Substitutions at a nanobody interface with phosphoenolpyruvate--glycerone phosphotransferase

The starting design was a nanobody that had no well-defined position on its target, a phosphoenolpyruvate--glycerone phosphotransferase from the Terrabacteria group (possibly a single domain of it). All structures and outcomes here came from interface predictions, and none from measurement.

Target sequence: MTVSLVIVSHSERLAHGVAELAGQMAQGEVTIAVAGGSADGSLGTSIDKVMDALQQANSPDGTLVLLDLGSAVMTTEMAIEALAPEQAERIKISSAPLVEGAVIAAVEASTGSNLDEVAQAAEGAVMVPKVRDKESE

Starting nanobody: QVQLQESGGGLVQPGGSLRLSCAASGFVGSIYLMRWYRQAPGEEREFVAFIKLSGGRTNYADSVKGRFTISRDNGKNTLYLQMNSLKPEDTAVYFCVALTRMLEQSWGQGTQVTVSS

The predicted pose of the binder on its target:
Amino acid sequence: MTVSLVIVSHSERLAHGVAELAGQMAQGEVTIAVAGGSADGSLGTSIDKVMDALQQANSPDGTLVLLDLGSAVMTTEMAIEALAPEQAERIKISSAPLVEGAVIAAVEASTGSNLDEVAQAAEGAVMVPKVRDKESE
Amino acid sequence: QVQLQESGGGLVQPGGSLRLSCAASGFVGSIYLMRWYRQAPGEEREFVAFIKLSGGRTNYADSVKGRFTISRDNGKNTLYLQMNSLKPEDTAVYFCVALTRMLEQSWGQGTQVTVSS
């Protein structure tokens, strides 16, 4: 078993796209579930979708949740509160950028790292620039 | 940019051994993880083994466990795959792959391994 991931996004298509990229980079050894959009598929979040994703991704090694925007935090916290305490204690919500964080987390999880290590790796993504540019202002 | 060059492939009889090498050059300090893949004619690429540069954790595909060993030298610029007890089913092109901390994958050109009497 490995640390699992849940991708929460206001956009259903964005959640699936991030999961696709992260899964391809990890080479298939990591469970990644998605909770994208409102119940009807429009933009927004859904507690029920997040709960379903957390149940699908339940792992004794824990789960890292990645979000598109901070406004998804409340929905995610509410979904976690609805779970059994034992599972809830093994879930961390990441502050990492969604795409880079999910990819790094998936790769780290695929190597057998524990939840704290996976969370730390994902959060490190904020320090890695996409463009190497040292120009002042 | 990381460049990878595989070597050590060839023809070997069943039960024999080969040692593949993968020399890394360029921005090698950016490498996070290294893997071996293989691809037989008409088949999809198959994961063989990985080594994580930090901590040296390794893992293997079930089909090669106990027969293959992934390692790297002290300089950390060369990846090895020691292949023992080779079978005809191990016949494939073997690729070295590096994943960097910038999330870029670099692939070598591949080296042919043929296990045949």
């Amino acid at each position: 078993m490995t640390v699992s991931l849940v991708i929460v996004s206001h956009s259903e298509r964005l959640a699936h796209g991030v999961a696709e990229l992260a899964g391809q980079m990890a080479q298939g050894e990591v469970t990644i579930a998605v909770a994208g959009g409102s119940a009807d598929g429009s933009l927004g979040t859904s507690i029920d979708k997040v709960m379903d994703a957390l149940q699908q991704a339940n792992s004794p090694d824990g789960t890292l949740v990645l979000l598109d925007l901070g406004s998804a935090v409340m929905t995610t916290e509410m979904a976690i509160e609805a779970l059994a305490p034992e599972q809830a204690e093994r879930i961390k919500i990441s502050s990492a950028p969604l795409v880079e964080g999910a990819v790094i987390a998936a790769v780290e999880a695929s190597t057998g790292s524990n939840l704290d290590e996976v969370a730390q790796a994902a959060e490190g993504a904020v320090m890695v620039p996409k463009v190497r540019d040292k120009e002042s202002e | 940019q990381v460049q990878l060059q595989e070597s050590g492939g060839g023809l070997v009889q069943p039960g024999g051994s080969l040692r593949l090498s993968c020399a890394a050059s360029g921005f090698v300090g950016s490498i996070y993880l290294m893997r071996w893949y293989r691809q037989a004619p008409g088949e999809e690429r198959e994961f063989v083994a990985f080594i994580k540069l930090s901590g040296g954790r390794t893992n293997y595909a079930d089909s090669v466990k106990g027969r293959f060993t992934i390692s790297r030298d002290n300089g950390k610029n060369t990846l090895y795959l020691q292949m023992n007890s080779l079978k005809p089913e191990d016949t494939a092109v073997y690729f070295c792959v590096a994943l960097t901390r910038m999330l870029e994958q670099s692939w070598g050109q591949g080296t042919q391994v043929t296990v045949s009497s």

Residues were numbered sequentially along each chain, without an antibody numbering scheme. Each mutant was made from, and compared with, the best design so far, called the parent.

The first mutant, Leu33Phe/Arg57Leu, ranked worse than its parent and was dropped. The substitutions lay in the binding loops CDR1 and CDR2, respectively. Neither design could be placed reliably on the target, so contacts could not explain the difference.

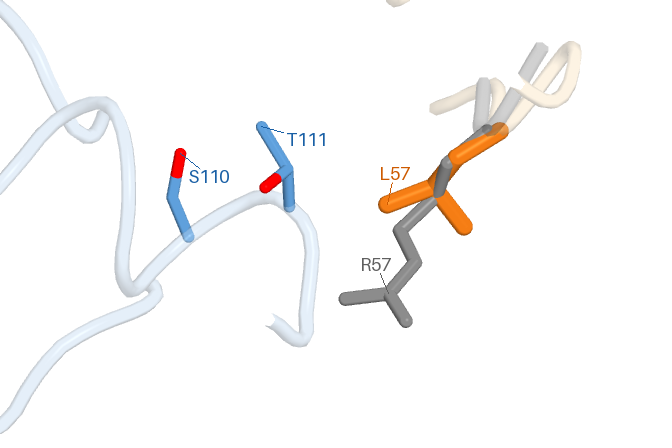
Arg57Leu near target Ser110 and Thr111, with the parent laid onto the mutant's pose, the old side chain in gray, the new one in orange and target residues in blue. These views use one predicted model apiece and draw its polar contacts as dashes; the text counts only contacts that most of the models share.

Leu99Phe, in CDR3, ranked better and became the parent. With leucine the nanobody had no convincing placement, whereas the phenylalanine settled against target Met25, Val103 and Val107. These helical residues formed a hydrophobic patch, and a broad, flat ring probably covered it well enough to anchor the loop.

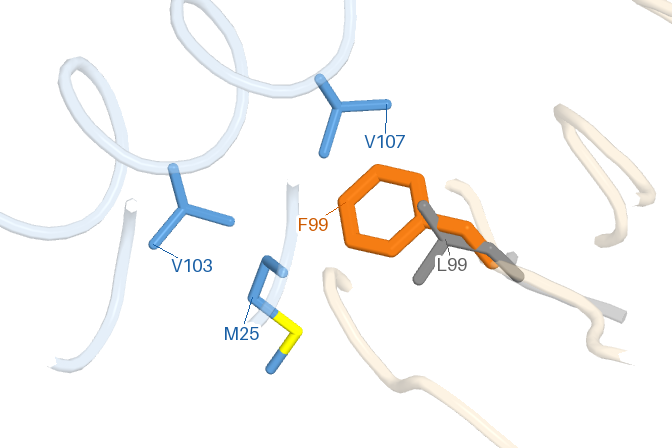
Leu99Phe with target Met25, Val103 and Val107.

Phe99Val was strongly disfavored by the calculation, and phenylalanine stayed. Without the ring against target Met25, Val103 and Val107, the binding position became uncertain again. Valine, although hydrophobic, was probably too short to span the patch.

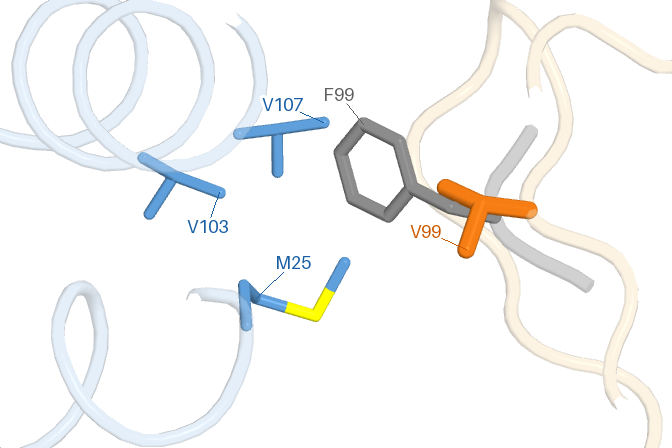
Phe99Val with target Met25, Val103 and Val107.

Arg101Ser/Gln105Leu was expected to be a stronger binder, and both CDR3 substitutions were carried forward. Binder position 101 only grazed target Val128, before and after. Gln105 had rested on target Met25 and hydrogen-bonded to target Gln27, while Leu105 lay against both. Binder Arg35 also lost its hydrogen bond to the target Met25 backbone. Nonpolar packing may have outweighed the lost bonds, but the gain could not be assigned to either substitution alone.

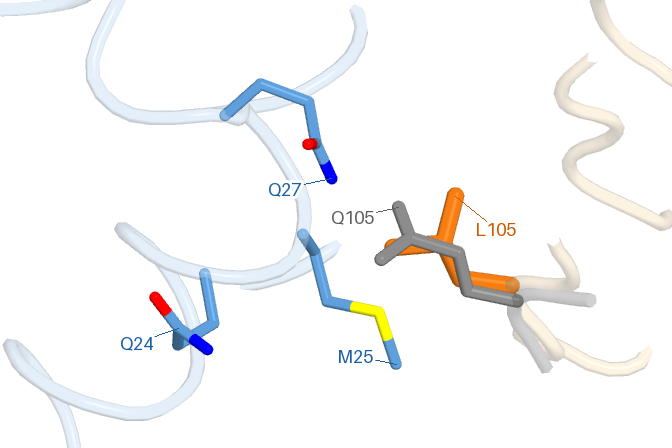
Gln105Leu with target Gln24, Met25 and Gln27.

Tyr32Gln/Gly55Asp/Met102Trp was favored by the calculation and took over as the parent. In CDR1, Gln32 gave up the tyrosine's contact with target Val107 and its hydrogen bond to target Glu108. Position 55, in CDR2, made no consistent contact in either form. In CDR3, Trp102 kept the methionine's contact with target Pro129 and also reached target Arg132. An indole ring offers a good surface for both proline and arginine, making this a plausible source of the gain, though it was not tested separately.

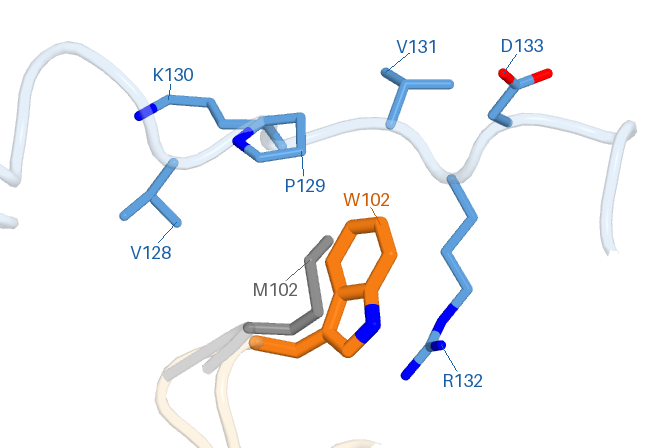
Met102Trp beside the target stretch from Val128 to Asp133.

Lys52Ser, in CDR2, ranked far worse and was discarded. The lysine had formed a salt bridge with target Glu108, while the short, neutral serine made no lasting contact. Binder Leu33 also slipped off target Thr111, and a new hydrogen bond from binder Arg57 to that threonine apparently could not compensate.

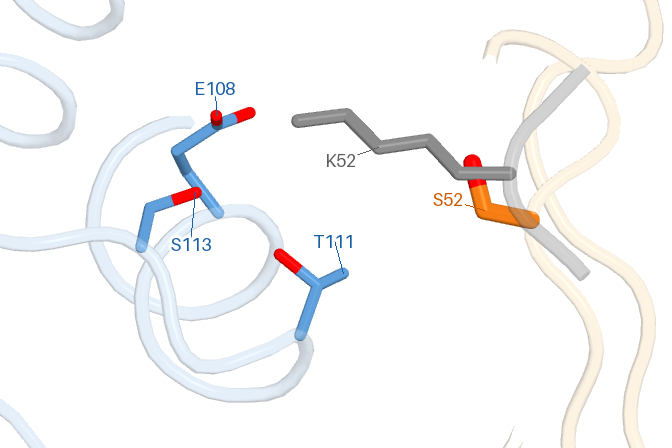
Lys52Ser with target Glu108, Thr111 and Ser113.

With Phe99Ile, the nanobody was expected to be a much weaker binder, so the parent stood. The ring had covered target Val103 and Val107, but the mutant had no dependable placement. Leucine, valine and isoleucine had now all behaved this way, suggesting that the patch needed aromatic size or shape as well as hydrophobicity.

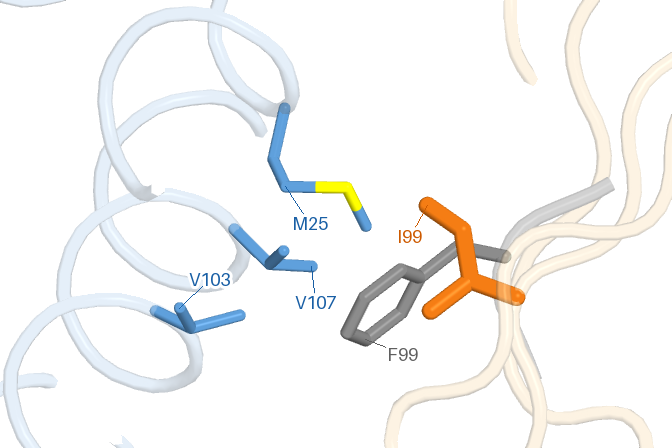
Phe99Ile with target Met25, Val103 and Val107.

Glu104Asp/Leu105Asp, in CDR3, was disfavored and not kept. Binder Glu104 had brushed target Met25 and Arg132, and the shorter aspartate brushed only Met25. Asp105 made just glancing contact with target Met25 and Gln27, where leucine had packed, and binder Arg35 lost a hydrogen bond to target Ser110. A carboxylate is costly to remove from water and probably suited the methionine surface poorly, although either substitution could have contributed.

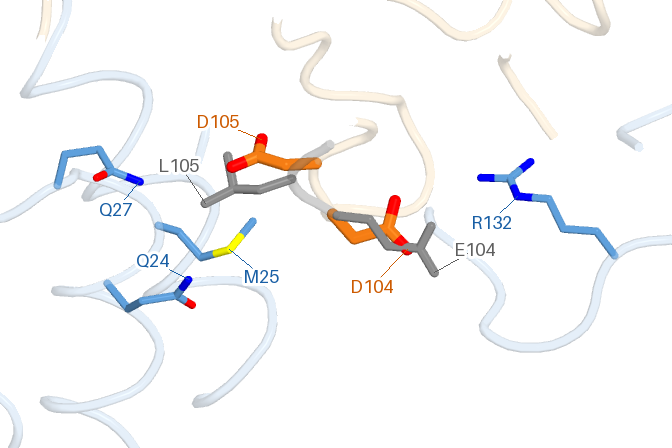
Glu104Asp/Leu105Asp with target Gln24, Met25, Gln27 and Arg132.

Phe99Tyr ranked about level with the parent, which was retained. Phenylalanine had lain against target Val103 and Val107, and tyrosine lay against target Met25 and Val107. That another aromatic side chain could occupy the patch supported the idea that the ring mattered, with the hydroxyl adding no evident benefit.

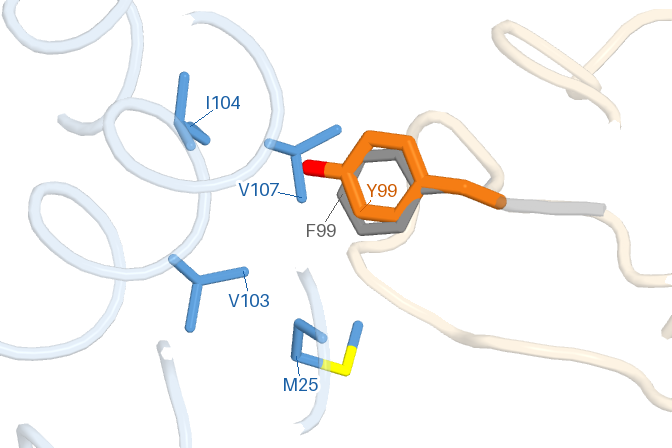
Phe99Tyr with target Met25, Val103, Ile104 and Val107.

For Lys52Arg, the prediction was a weaker binder, and lysine remained. Arginine preserved the salt bridge to target Glu108 and even added a hydrogen bond to target Ser113, so the contacts did not explain the result. Its bulkier charged group may have fitted less comfortably.

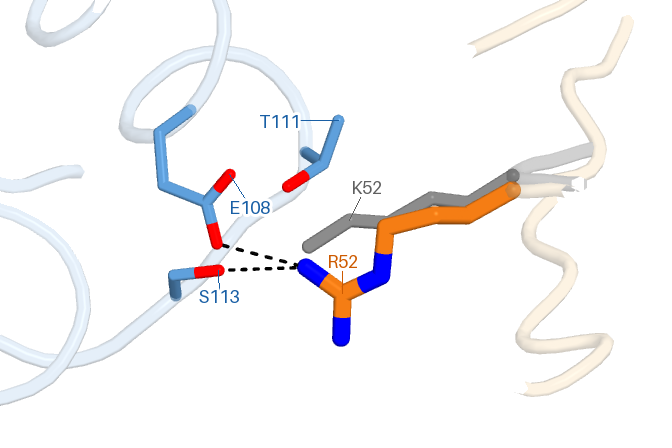
Lys52Arg with target Glu108, Thr111 and Ser113.

Leu33Met/Phe50Leu/Leu103Val ranked far worse and was set aside. In CDR1, Met33 added target Val107 to the existing Thr111 contact. In CDR2, Leu50 lost the phenylalanine's contact with target Thr111 and merely skimmed Ser110. In CDR3, binder Leu103 had nestled among target Glu100, Val103, Ile104 and Val128, and the shorter valine no longer reached Glu100. Binder Arg57 gained packing against target Thr111, but binder Leu105 and Trp107 both lost theirs against target Gln27. These scattered changes suggested a shifted interface, with no single substitution clearly responsible.

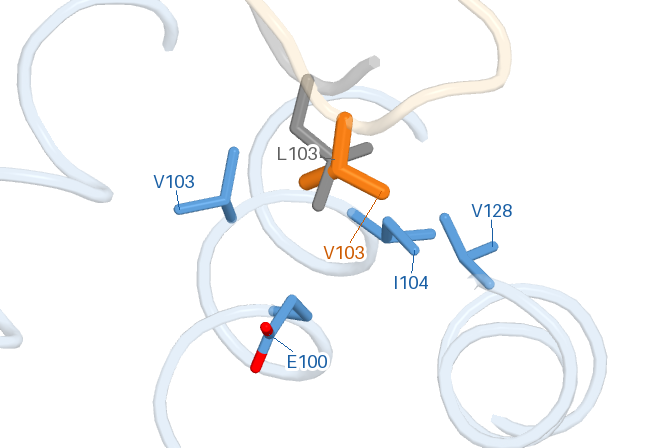
Binder Leu103Val with target Glu100, Val103, Ile104 and Val128.

Met34Glu, in CDR1, was heavily disfavored and went no further. The methionine had no regular contact with the target, yet replacing it left the nanobody without a reliable pose. This position usually points into a nanobody's core, so a buried charge may have disturbed the support for the binding loops.

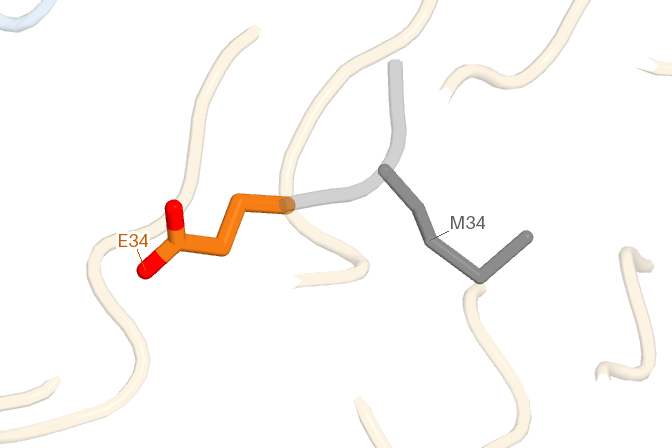
Met34Glu, with no target residue near enough to be drawn.

Leu33Gln/Leu103Met was expected to bind far more weakly, leaving the parent in place. Binder Leu33 had leaned on target Thr111, whereas the polar glutamine scarcely met Thr111 or Val107. Binder Met103 kept target Glu100, Ile104 and Val128 but lost target Val103. Once more, binder Arg57 came to rest on target Thr111 while binder Leu105 and Trp107 lost their packing with target Gln27. The hydrogen bond from binder Arg35 to target Ser110 also disappeared. One or both of the replaced leucines probably helped seat the whole binding face.

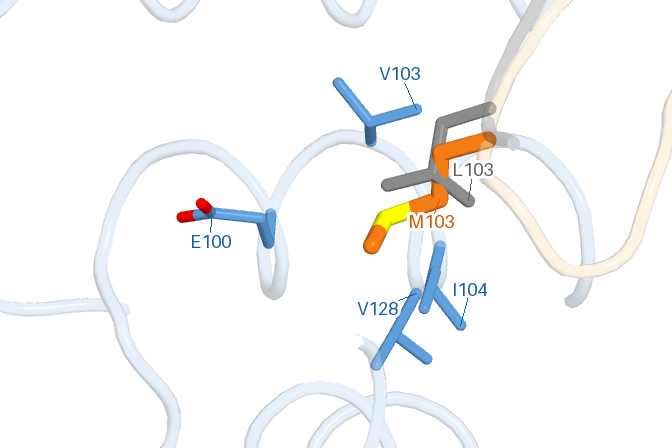
Binder Leu103Met with target Glu100, Val103, Ile104 and Val128.

Lys52Asn ranked much worse and was not adopted. The salt bridge to target Glu108 vanished, and asparagine found no stable partner on the target. Both neutral replacements had cost more than arginine, implying that positive charge and reach mattered here, with lysine fitting best.

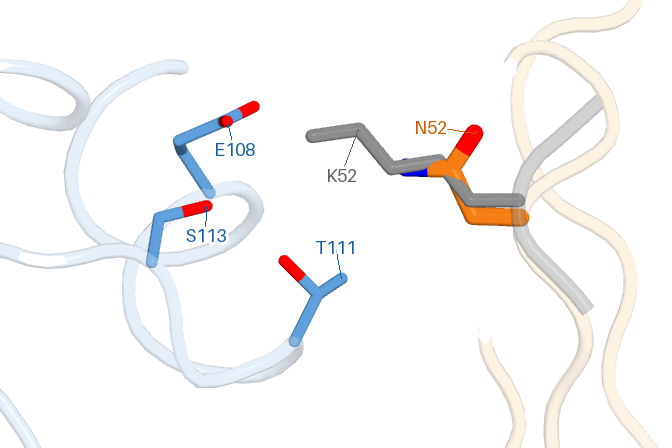
Lys52Asn with target Glu108, Thr111 and Ser113.

Phe50Leu/Arg57Lys, in CDR2, left the ranking essentially unchanged, and the parent was kept. Leu50 sat against target Thr111 as phenylalanine had. Lys57 exchanged the arginine's hydrogen bond to target Ser113 and salt bridge to target Glu117 for a hydrogen bond to the target Thr111 backbone. The Glu117 salt bridge therefore seemed more dispensable than the one to Glu108, and Phe50Leu alone was unlikely to explain the earlier large drop.

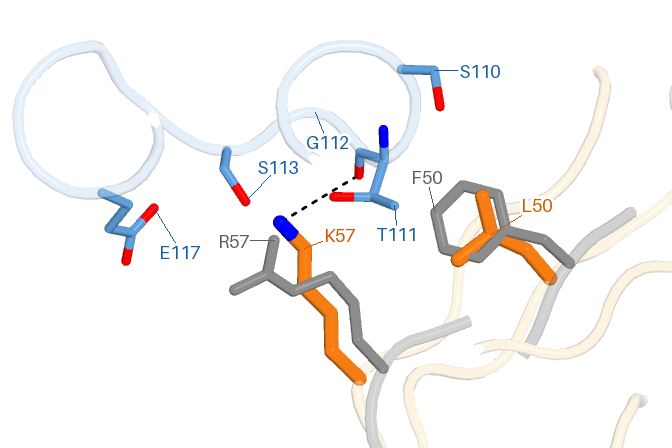
Phe50Leu/Arg57Lys with target Ser110, Thr111, Gly112, Ser113 and Glu117.

The best design overall carried Tyr32Gln/Gly55Asp/Leu99Phe/Arg101Ser/Met102Trp/Gln105Leu. It ranked far better than the start, and its interface was predicted with moderate confidence.

Final nanobody: QVQLQESGGGLVQPGGSLRLSCAASGFVGSIQLMRWYRQAPGEEREFVAFIKLSDGRTNYADSVKGRFTISRDNGKNTLYLQMNSLKPEDTAVYFCVAFTSWLELSWGQGTQVTVSS

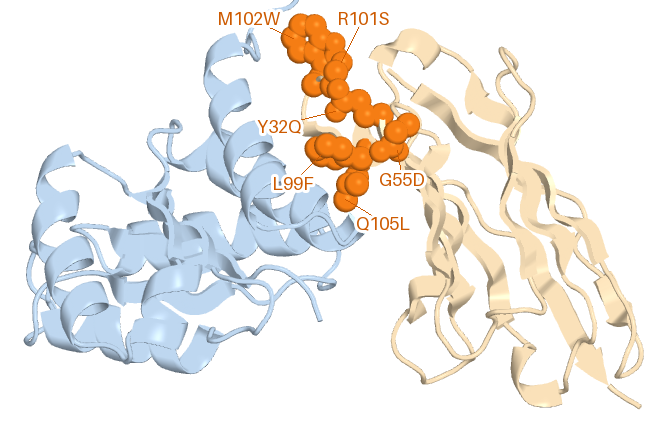
The final complex, with the target in pale blue, the binder in pale orange and side chains that differ from the start as orange spheres.

Against this target, the predictions most clearly favored an aromatic ring at binder position 99, either phenylalanine or tyrosine, over the hydrophobic patch around target Val107, and a lysine at position 52 paired with target Glu108. With less certainty, because they were only changed in combination, the calculation favored binder Leu33 on target Thr111, Trp102 on target Pro129 and Arg132, Leu103 among target Glu100, Val103, Ile104 and Val128, and Leu105 on target Met25 and Gln27.

Binder Arg35 added hydrogen bonds to target Ser110 and the Ala26 backbone, and the binder's framework residues Tyr37, Arg45 and Trp107 gathered around target Gln27, though none of these was varied. Binder positions 50 and 57 tolerated a conservative pair of replacements. The predictions disfavored aliphatic side chains at 99, short neutral residues or even arginine at 52, and glutamate at 34, as well as the combinations that put aspartate at 104 and 105 or replaced the leucines at 33 and 103.